# Recognising a helical face of acyl carrier protein with a nanobody

A surface that mixes hydrocarbon with charge poses a double problem: a binder must cover the greasy side chains without leaving polar groups stranded away from water. The site studied here, on an acyl carrier protein from Gammaproteobacteria, was such a surface, a largely helical face with leucines and isoleucines among lysines, arginines and glutamates. The binder was a 119-residue nanobody. All structures and outcomes were computed, and none was confirmed by experiment.

Target: MERANLYLILKAELLNIAPEASLDDVDGNADLREELDLDSLDFLHLIIAIGKRIGVEIPEADYGRIHSLDALLDYLESSEALARKRS

Starting nanobody: QVKLQESGGGLVQPGGSLRLSCASSVPLSSFLVVGWYRQAPGKQRELVAGITDEGVAEYADSVKGRFTISRDDAKNTVFLQMNSLTTEDTAVYYCNAVRYLRSRSYGYWGQGTQVTVSS

The two are predicted to dock like this:
Amino acid sequence: MERANLYLILKAELLNIAPEASLDDVDGNADLREELDLDSLDFLHLIIAIGKRIGVEIPEADYGRIHSLDALLDYLESSEALARKRS
Amino acid sequence: QVKLQESGGGLVQPGGSLRLSCASSVPLSSFLVVGWYRQAPGKQRELVAGITDEGVAEYADSVKGRFTISRDDAKNTVFLQMNSLTTEDTAVYYCNAVRYLRSRSYGYWGQGTQVTVSS
């Protein structure tokens, strides 16, 4: 899946959880929860929602590796690529 | 099985308009995302516009305000309306779609349609 497609899916899931939020001004290296003013529950819902949409399960052990927008997109892109190779 | 067919490309003068179509052999509701990418000679393929099954759209900064993506689920077709074209918009335009099926995501590409903006 193209990275731009992952970004768009993430944007759609974010708007479902926080309709006033925007990714347009988010620095890719900045802490995503701080940039979007998300509490821990909203962030968890976002991670679960995007994982279900693209068929990638994100274990809690990996939550420490997905704090920024770029880190999350990198994680999803790598995990989706590995899932496709198993076919 | 899944086929994406682009049409509507061609030669146009600067300031002109074109409307691209991407016809799908399956219902558009089966796609998470449908969108348009473009590739100019010597450049990497880049997103132009995309739209989700929920209607959330995204545009490249270079086309915001000039291009509009839309979908017509009854016709199984996604459109890209391109206005105020410049020579920088010259590229092959590709339709791309992502389908979610049986807990997996599948990507599909059209063959491309040439857009040439020249005075």
């Amino acid at each position: 899946m193209e990275r731009a497609n992952l970004y768009l899916i993430l944007k759609a899931e974010l708007l479902n959880i926080a309709p006033e939020a925007s990714l347009d001004d988010v620095d890719g290296n900045a802490d995503l929860r701080e940039e979007l003013d998300l509490d821990s529950l909203d962030f968890l819902h976002l991670i679960i929602a995007i994982g279900k949409r693209i068929g990638v399960e994100i274990p809690e052990a990996d939550y420490g590796r997905i704090h920024s927008l770029d880190a999350l997109l990198d994680y999803l892109e790598s995990s989706e690529a590995l899932a496709r190779k198993r076919s | 099985q899944v086929k994406l067919q682009e049409s509507g490309g061609g030669l146009v003068q600067p300031g002109g308009s074109l409307r691209l179509s991407c016809a799908s052999s399956v219902p558009l509701s089966s796609f998470l995302v449908v969108g348009w990418y473009r590739q100019a000679p010597g450049k990497q393929r880049e997103l132009v516009a995309g739209i989700t099954d929920e209607g959330v759209a995204e545009y490249a900064d270079s086309v915001k305000g000039r291009f509009t993506i839309s979908r017509d689920d009854a016709k199984n077709t996604v459109f890209l309306q391109m206005n105020s074209l410049t020579t920088e918009d010259t590229a092959v335009y590709y339709c791309n779609a992502v389908r979610y099926l049986r807990s997996r995501s599948y990507g599909y590409w059209g063959q491309g349609t040439q857009v040439t903006v020249s005075s």

Numbering runs sequentially along each chain and follows no antibody scheme. At the start, the binder's CDR1 (around position 32) and CDR2 (50 to 58) lay against the target's first helix and R53, while CDR3 (96 to 105) reached the target's I54 and both chain ends. Every swap was in the binder, and each variant was compared with its parent, the best design up to that point.

## 1. Positions 32, 56 and 105

The first variant combined L32->I, V56->N and S105->H. L32 had rested on target I9 and R53, V56 on target K11, A12 and L15, and S105 had formed hydrogen bonds with target I54 and R84. Affinity was estimated to be far lower than the parent's. No reliable pose emerged. A polar amide on a greasy patch or a bulky ring at 105 could each have been responsible.

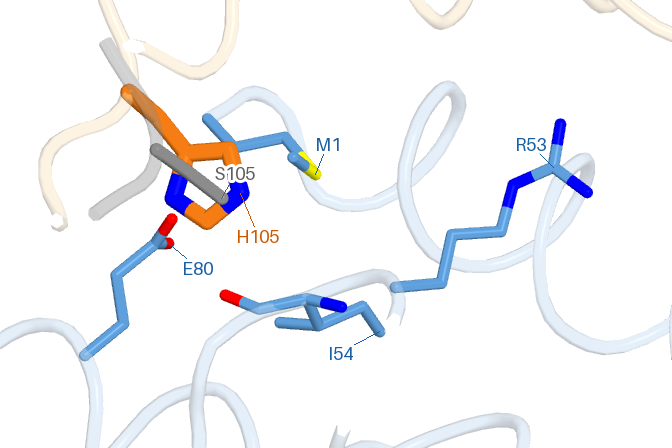
S105->H near target M1, R53, I54 and E80, with the old side chain gray, the new one orange and target residues blue. The close-ups each come from a single predicted structure, whose polar contacts are dashed; only those that persist from model to model count as bonds in the text.

## 2. Positions 52 and 58

T52->N and E58->D both fell in CDR2. T52 had touched target L8 and A12, while E58 had lain on target Y7 and L8 and formed a salt bridge with target K11, near the like charge of target D24. This binder was predicted to grip the target worse. Its placement was uncertain, but both swaps reduced the hydrocarbon available to target L8, a possible cause.

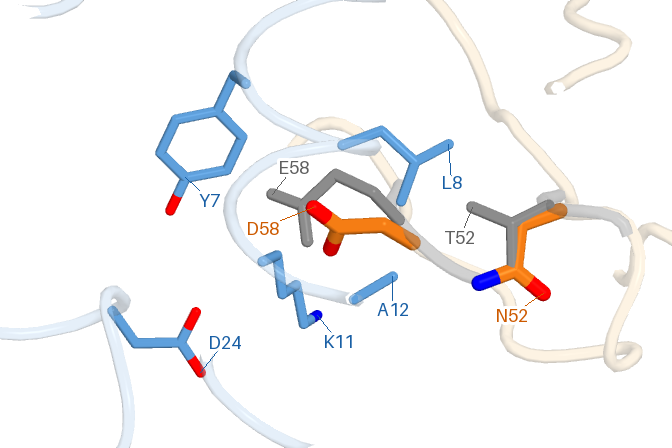
E58->D and T52->N, laid onto the parent's pose, with target Y7, L8, K11, A12 and D24.

## 3. Positions 100 and 105

Y100->L and S105->T altered CDR3. Y100 had covered target R53, I54 and G55 and hydrogen-bonded to the backbone of target K52; S105 had bonded to target I54 and R84. Predicted affinity climbed, and this variant became the parent. L100 touched only target I54, while T105 packed against target M1 and I54 and hydrogen-bonded to target E80. Binder V33 also gained target N5 and L8. Threonine's pairing of methyl and hydroxyl plausibly suited this mixed spot, though neither swap could be credited alone.

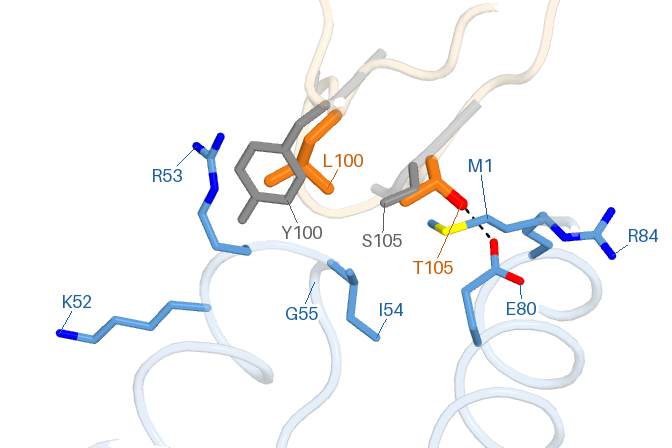
S105->T and Y100->L with target M1, I54, G55, E80 and neighbours.

## 4. Positions 52, 57 and 104

T52->I, A57->P and R104->E came together. T52 had touched target L8 and A12, the backbone of A57 had bonded to target K11, and R104 had met target S87 and the backbone of target R84. Weaker binding was computed. I52 added target I9 and E104 bonded to target S87, but P57 made no lasting contact and binder E54 lost its bond to target N16. Proline's constrained backbone may have unsettled CDR2.

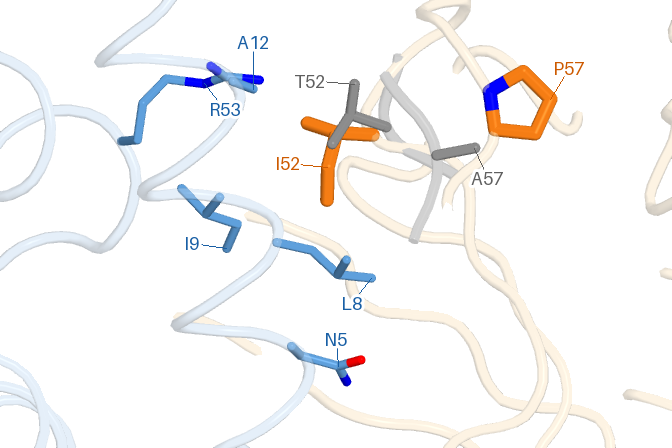
T52->I and A57->P with target N5, L8, I9, A12 and R53.

## 5. Positions 52, 53 and 105

T52->I was joined by D53->E and T105->N. T52 had touched target L8 and A12, D53 had paired with target R53, and T105 had engaged target M1, I54 and E80. Modelled affinity decreased sharply. I52 kept the old contacts, but E53 lost the salt bridge, and N105 bonded to the backbone of target I54 instead of to target E80. The ion pair apparently depended on reach as well as charge, although its share of the loss was unknown.

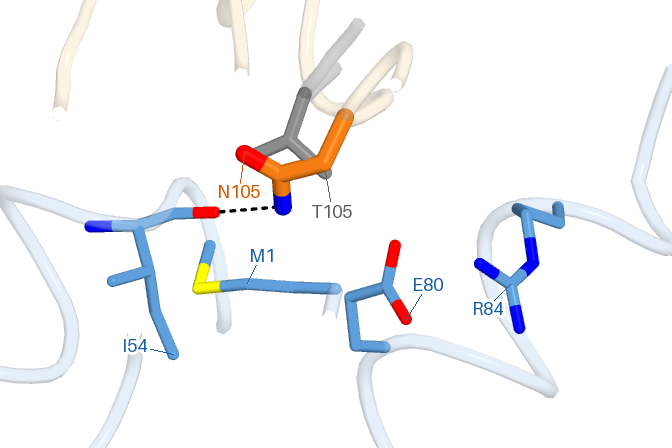
T105->N with target M1, I54, E80 and R84.

## 6. Position 104

R104->V replaced an arginine that had touched target S87 and bonded to the backbone of target R84. The variant's affinity was estimated to be higher, and it became the parent. V104 packed against both residues without the hydrogen bond. A compact nonpolar group probably fitted better here, and it also removed a positive charge from beside the target's arginine.

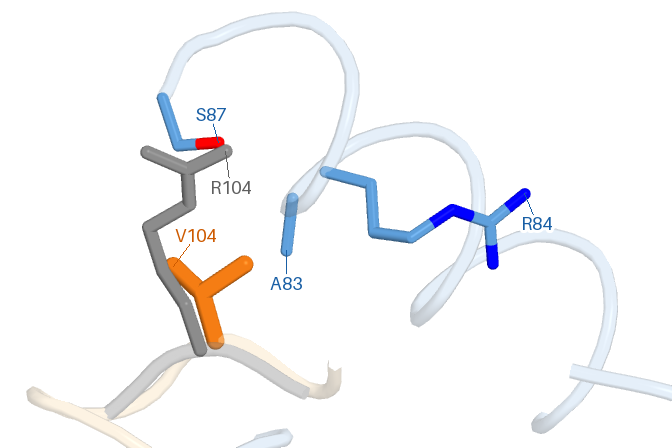
R104->V with target A83, R84 and S87.

## 7. Position 104

V104->Y put a ring where valine had rested on target R84 and S87. With this swap, the binder was expected to grip less well. Y104 lay on target A83 and R86 instead, while binder L100 lost target I54 and binder T105 lost its packing against target E80. The larger side chain seemed to dislodge its CDR3 neighbours.

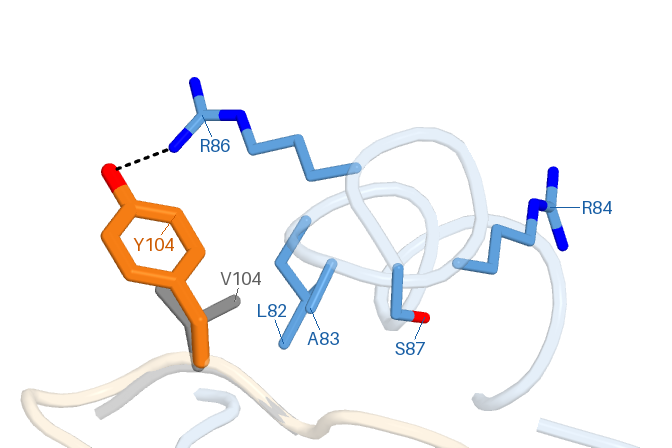
V104->Y with target L82, A83, R84, R86 and S87.

## 8. Positions 52 and 98

T52->M and V98->R lengthened two side chains that had touched target L8 and M1, respectively. Predicted affinity fell steeply, and the complex could not be placed with confidence. Crowding at either position, or a partly buried charge at 98, was a possible explanation.

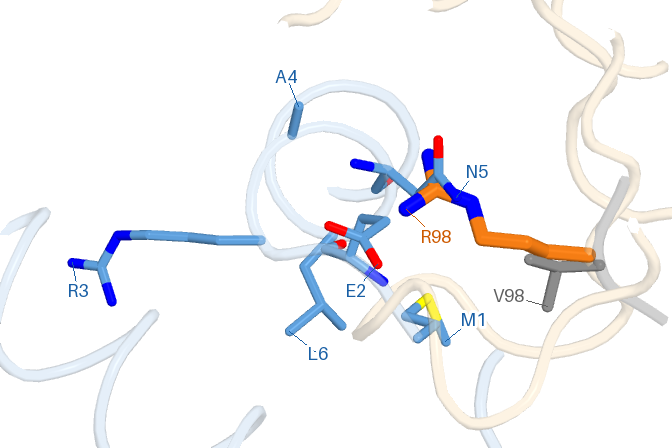
V98->R, laid onto the parent's pose, with target residues M1 to L6.

## 9. Positions 32, 56 and 103

This variant carried L32->Q, V56->T and S103->R. L32 had covered target I9 and R53, V56 target K11, A12 and L15, and S103 had only grazed target G55. Much weaker binding was computed. Q32 lost target I9 and T56 lost target L15, while R103 formed a salt bridge with target E57. The new ion pair apparently could not repay the lost hydrophobic contact.

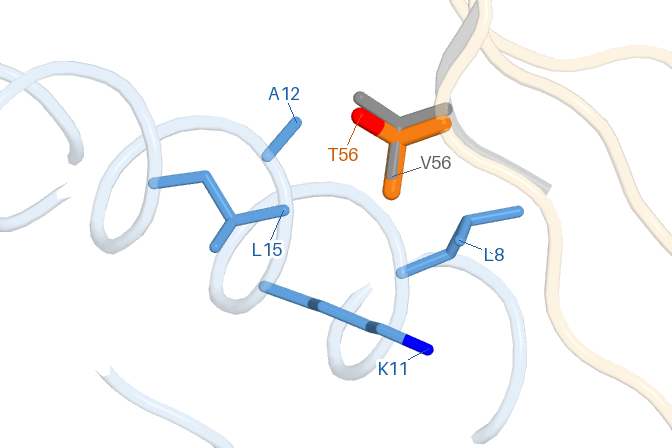
V56->T with target L8, K11, A12 and L15.

## 10. Positions 32, 50 and 103

L32->N, G50->R and S103->Q were combined. L32 had lain on target I9 and R53, whereas G50 and S103 had merely brushed target L8 and G55, respectively. Modelled affinity decreased greatly, with no dependable pose. Arginine may not have fitted where glycine had been, and asparagine was a poor chemical match for the target's isoleucine.

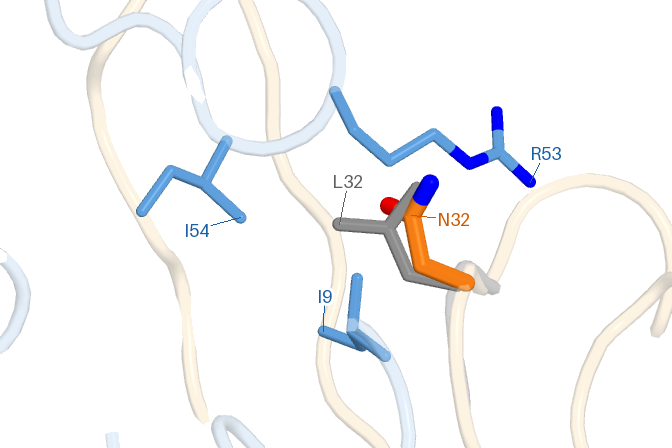
L32->N, laid onto the parent's pose, with target I9, R53 and I54.

## 11. Position 32

L32->I alone changed the branching of the side chain on target I9 and R53. Affinity was estimated to be close to the parent's, and the parent was retained. I32 kept both contacts, so either isomer seemed adequate. This suggested that the first variant's loss had come from its other swaps.

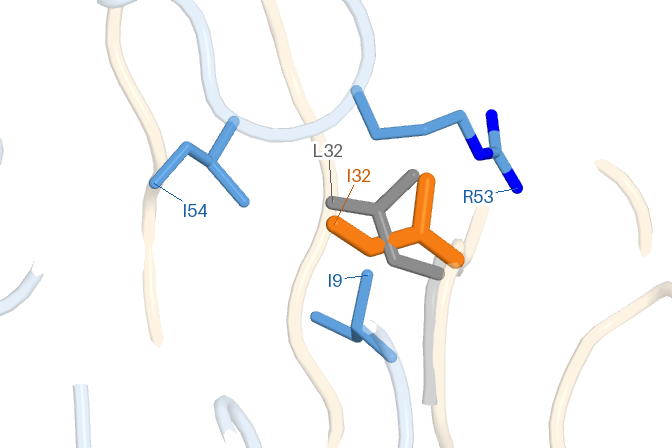
L32->I with target I9, R53 and I54.

## 12. Positions 52 and 98

T52->A shrank a residue touching target L8, and V98->Y enlarged one touching target M1. The binder was predicted to grip far worse. Both contacts survived and Y98 added target N5, but binder L32 lost target I9, binder L47 lost target A4, and binder R45 lost a salt bridge with target E2. The ring may have disturbed the fit along the helix, though the alanine could also have contributed.

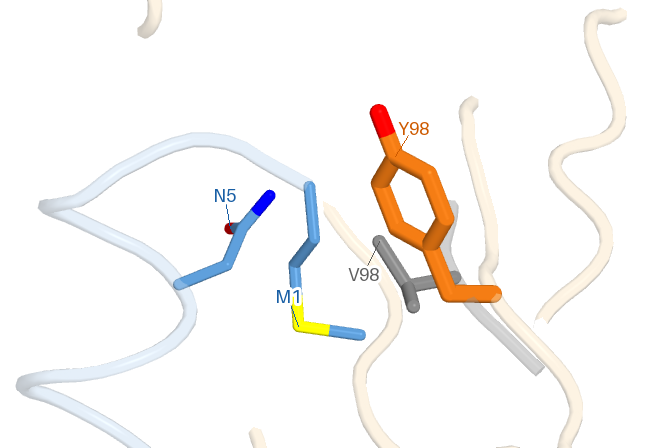
V98->Y with target M1 and N5.

## 13. Positions 58, 100 and 104

E58->D accompanied two reversions, L100->Y and V104->R. E58 had touched target Y7 and L8 and paired with target K11; L100 had rested on target I54, and V104 on target R84 and S87. Predicted affinity slipped. D58 kept the salt bridge but lost the packing, Y100 added target G55, and R104 only bonded to target S87. Undoing the favourable valine swap probably explained part of the decline.

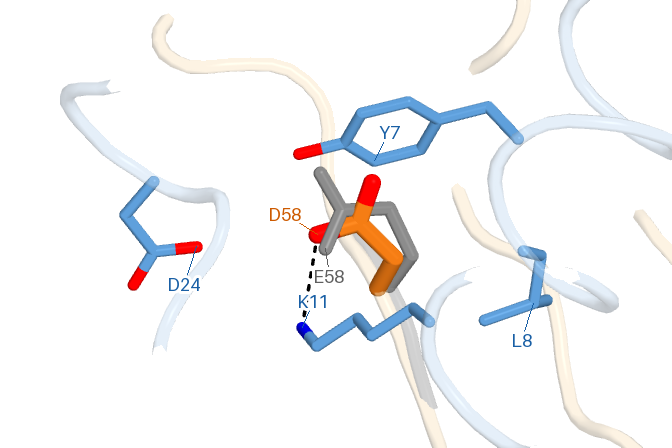
E58->D with target Y7, L8, K11 and D24.

## 14. Positions 52, 100 and 105

The swaps were T52->L, L100->S and T105->N. T52 had touched target L8, L100 target I54, and T105 target M1, I54 and E80. Far weaker binding was computed. The pose shifted: L52 moved to target I9, S100 bonded to the backbone of target I54, and N105 held no stable contact. Stripping nonpolar cover from target I54 was a likely contributor.

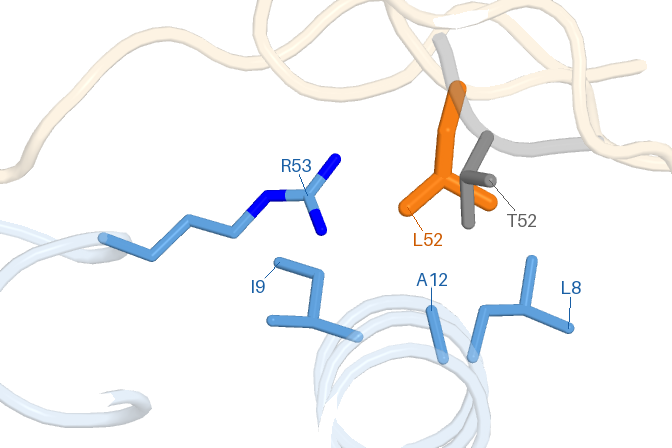
T52->L with target L8, I9, A12 and R53.

## 15. Positions 52 and 100

T52->E and L100->I changed residues that had rested on target L8 and I54, respectively. Modelled affinity dropped far below the parent's. E52 touched target L8, I9 and A12 and paired with target R53, and I100 kept target I54, but binder E58, V104 and T105 each lost some packing. The cost of burying a carboxylate among nonpolar groups may have outweighed its salt bridge.

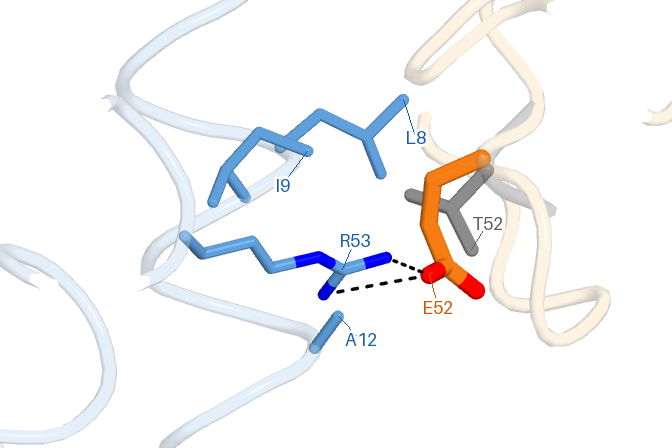
T52->E with target L8, I9, A12 and R53.

## 16. Positions 50 and 105

G50->S and T105->S introduced two serines. G50 had scarcely reached target L8, while T105 had packed on target M1, I54 and E80 and bonded to the last. Affinity was estimated to be much lower, and no trustworthy pose was found. Position 50 may have lacked room for a side chain, or the methyl at 105 may have been missed.

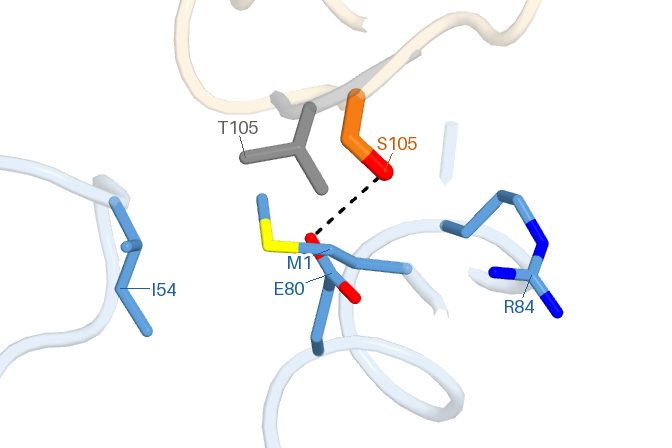
T105->S with target M1, I54, E80 and R84.

## 17. Position 96

N96->L replaced an amide that had hydrogen-bonded to target N5. The binder was expected to grip far worse, and its position became uncertain. Leucine is similar in size but its side chain cannot form hydrogen bonds, so this single swap suggested that target N5 needed a polar partner here.

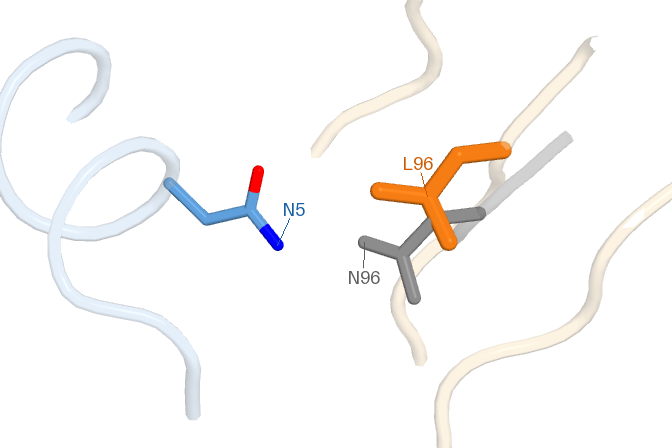
N96->L with target N5.

## 18. Position 100

L100->F exchanged the leucine on target I54 for an aromatic ring. Predicted affinity was roughly preserved, and the parent stayed. F100 covered target I54 and G55, and binder V98 gained target N5, while binder V33 lost target N5 and L8. Gains and losses appeared to balance.

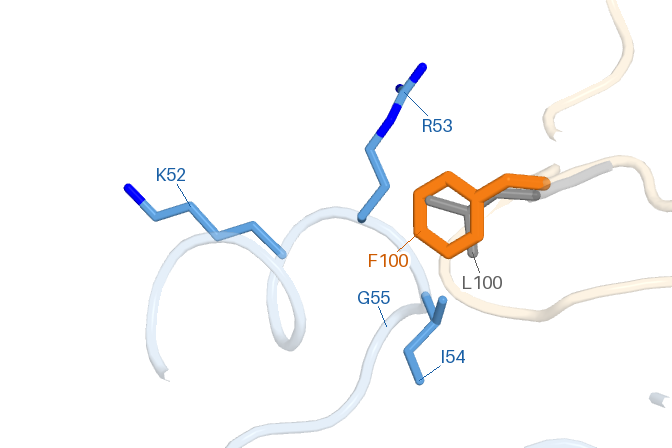
L100->F with target K52, R53, I54 and G55.

## 19. Positions 32, 52 and 57

L32->I, T52->S and A57->T were made together. L32 had touched target I9 and R53, T52 target L8, and the backbone of A57 had bonded to target K11. Tighter binding was computed, and all three swaps were kept. I32 and T57 preserved the old contacts, while S52 only skimmed target L8 and A12. Binder E54 no longer sat near the like charge of target E13, and binder E58 lost target L8. Since L32->I had been neutral alone, the gain probably arose in CDR2, but the contacts did not clearly explain it.

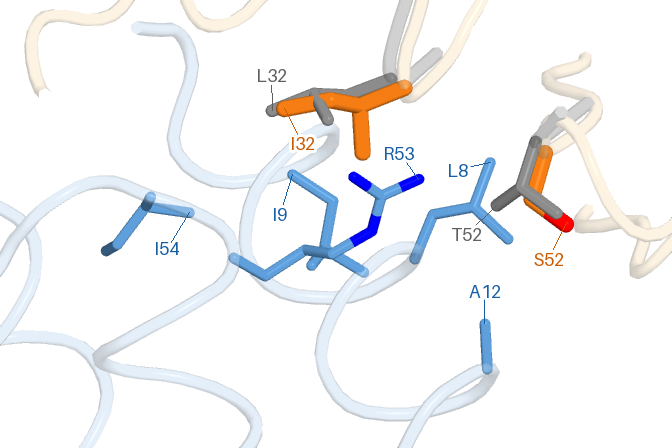
L32->I and T52->S with target L8, I9, A12, R53 and I54.

## The resulting design

The best design overall was variant 19, carrying L32->I, T52->S, A57->T, Y100->L, R104->V and S105->T. It was predicted to bind far better than the starting nanobody, with a confidently modelled interface.

Final nanobody: QVKLQESGGGLVQPGGSLRLSCASSVPLSSFIVVGWYRQAPGKQRELVAGISDEGVTEYADSVKGRFTISRDDAKNTVFLQMNSLTTEDTAVYYCNAVRLLRSVTYGYWGQGTQVTVSS

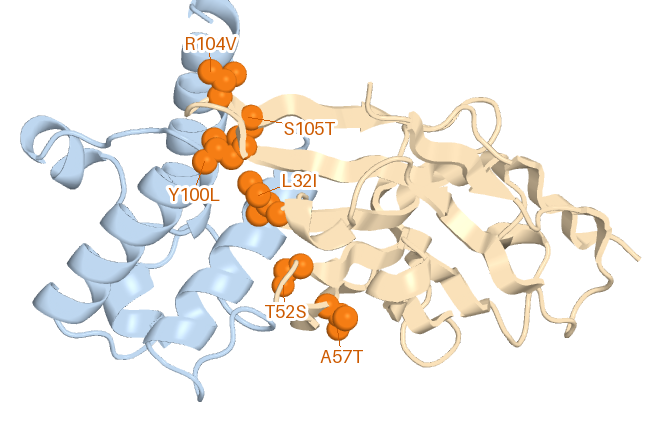
The final complex, with the target pale blue, the binder pale orange and side chains that differ from the start as orange spheres.

## What this target wants from a binder

The predictions favoured moderate-sized nonpolar side chains over the target's first helix: leucine or isoleucine at binder position 32 for target I9, and valines at 33 and 56 for target L8 and its neighbours. In CDR3 they favoured valine at 98 against target M1, leucine or phenylalanine at 100 against target I54, valine at 104 against target R84 and S87, and threonine at 105 to meet target M1, I54 and E80.

Polar partners framed this packing. Binder N96, bonded to target N5, had the most direct support. The best design also kept salt bridges from binder R45, D53 and E58 to target E2, R53 and K11, respectively, and hydrogen bonds from binder Y37, E54 and the backbone of T57 to target N5, N16 and K11.

The clearest things to avoid were leucine at binder position 96 and tyrosine or arginine at 104. With less certainty, because the swaps came in groups, the predictions disfavoured polar residues at 32 and 56, any side chain at 50, proline at 57, bulk at 98, and changes in acid length at 53 and 58. At 52, serine was the only replacement found in an improved variant, although none was tested alone. New salt bridges did not rescue variants that had lost nonpolar packing.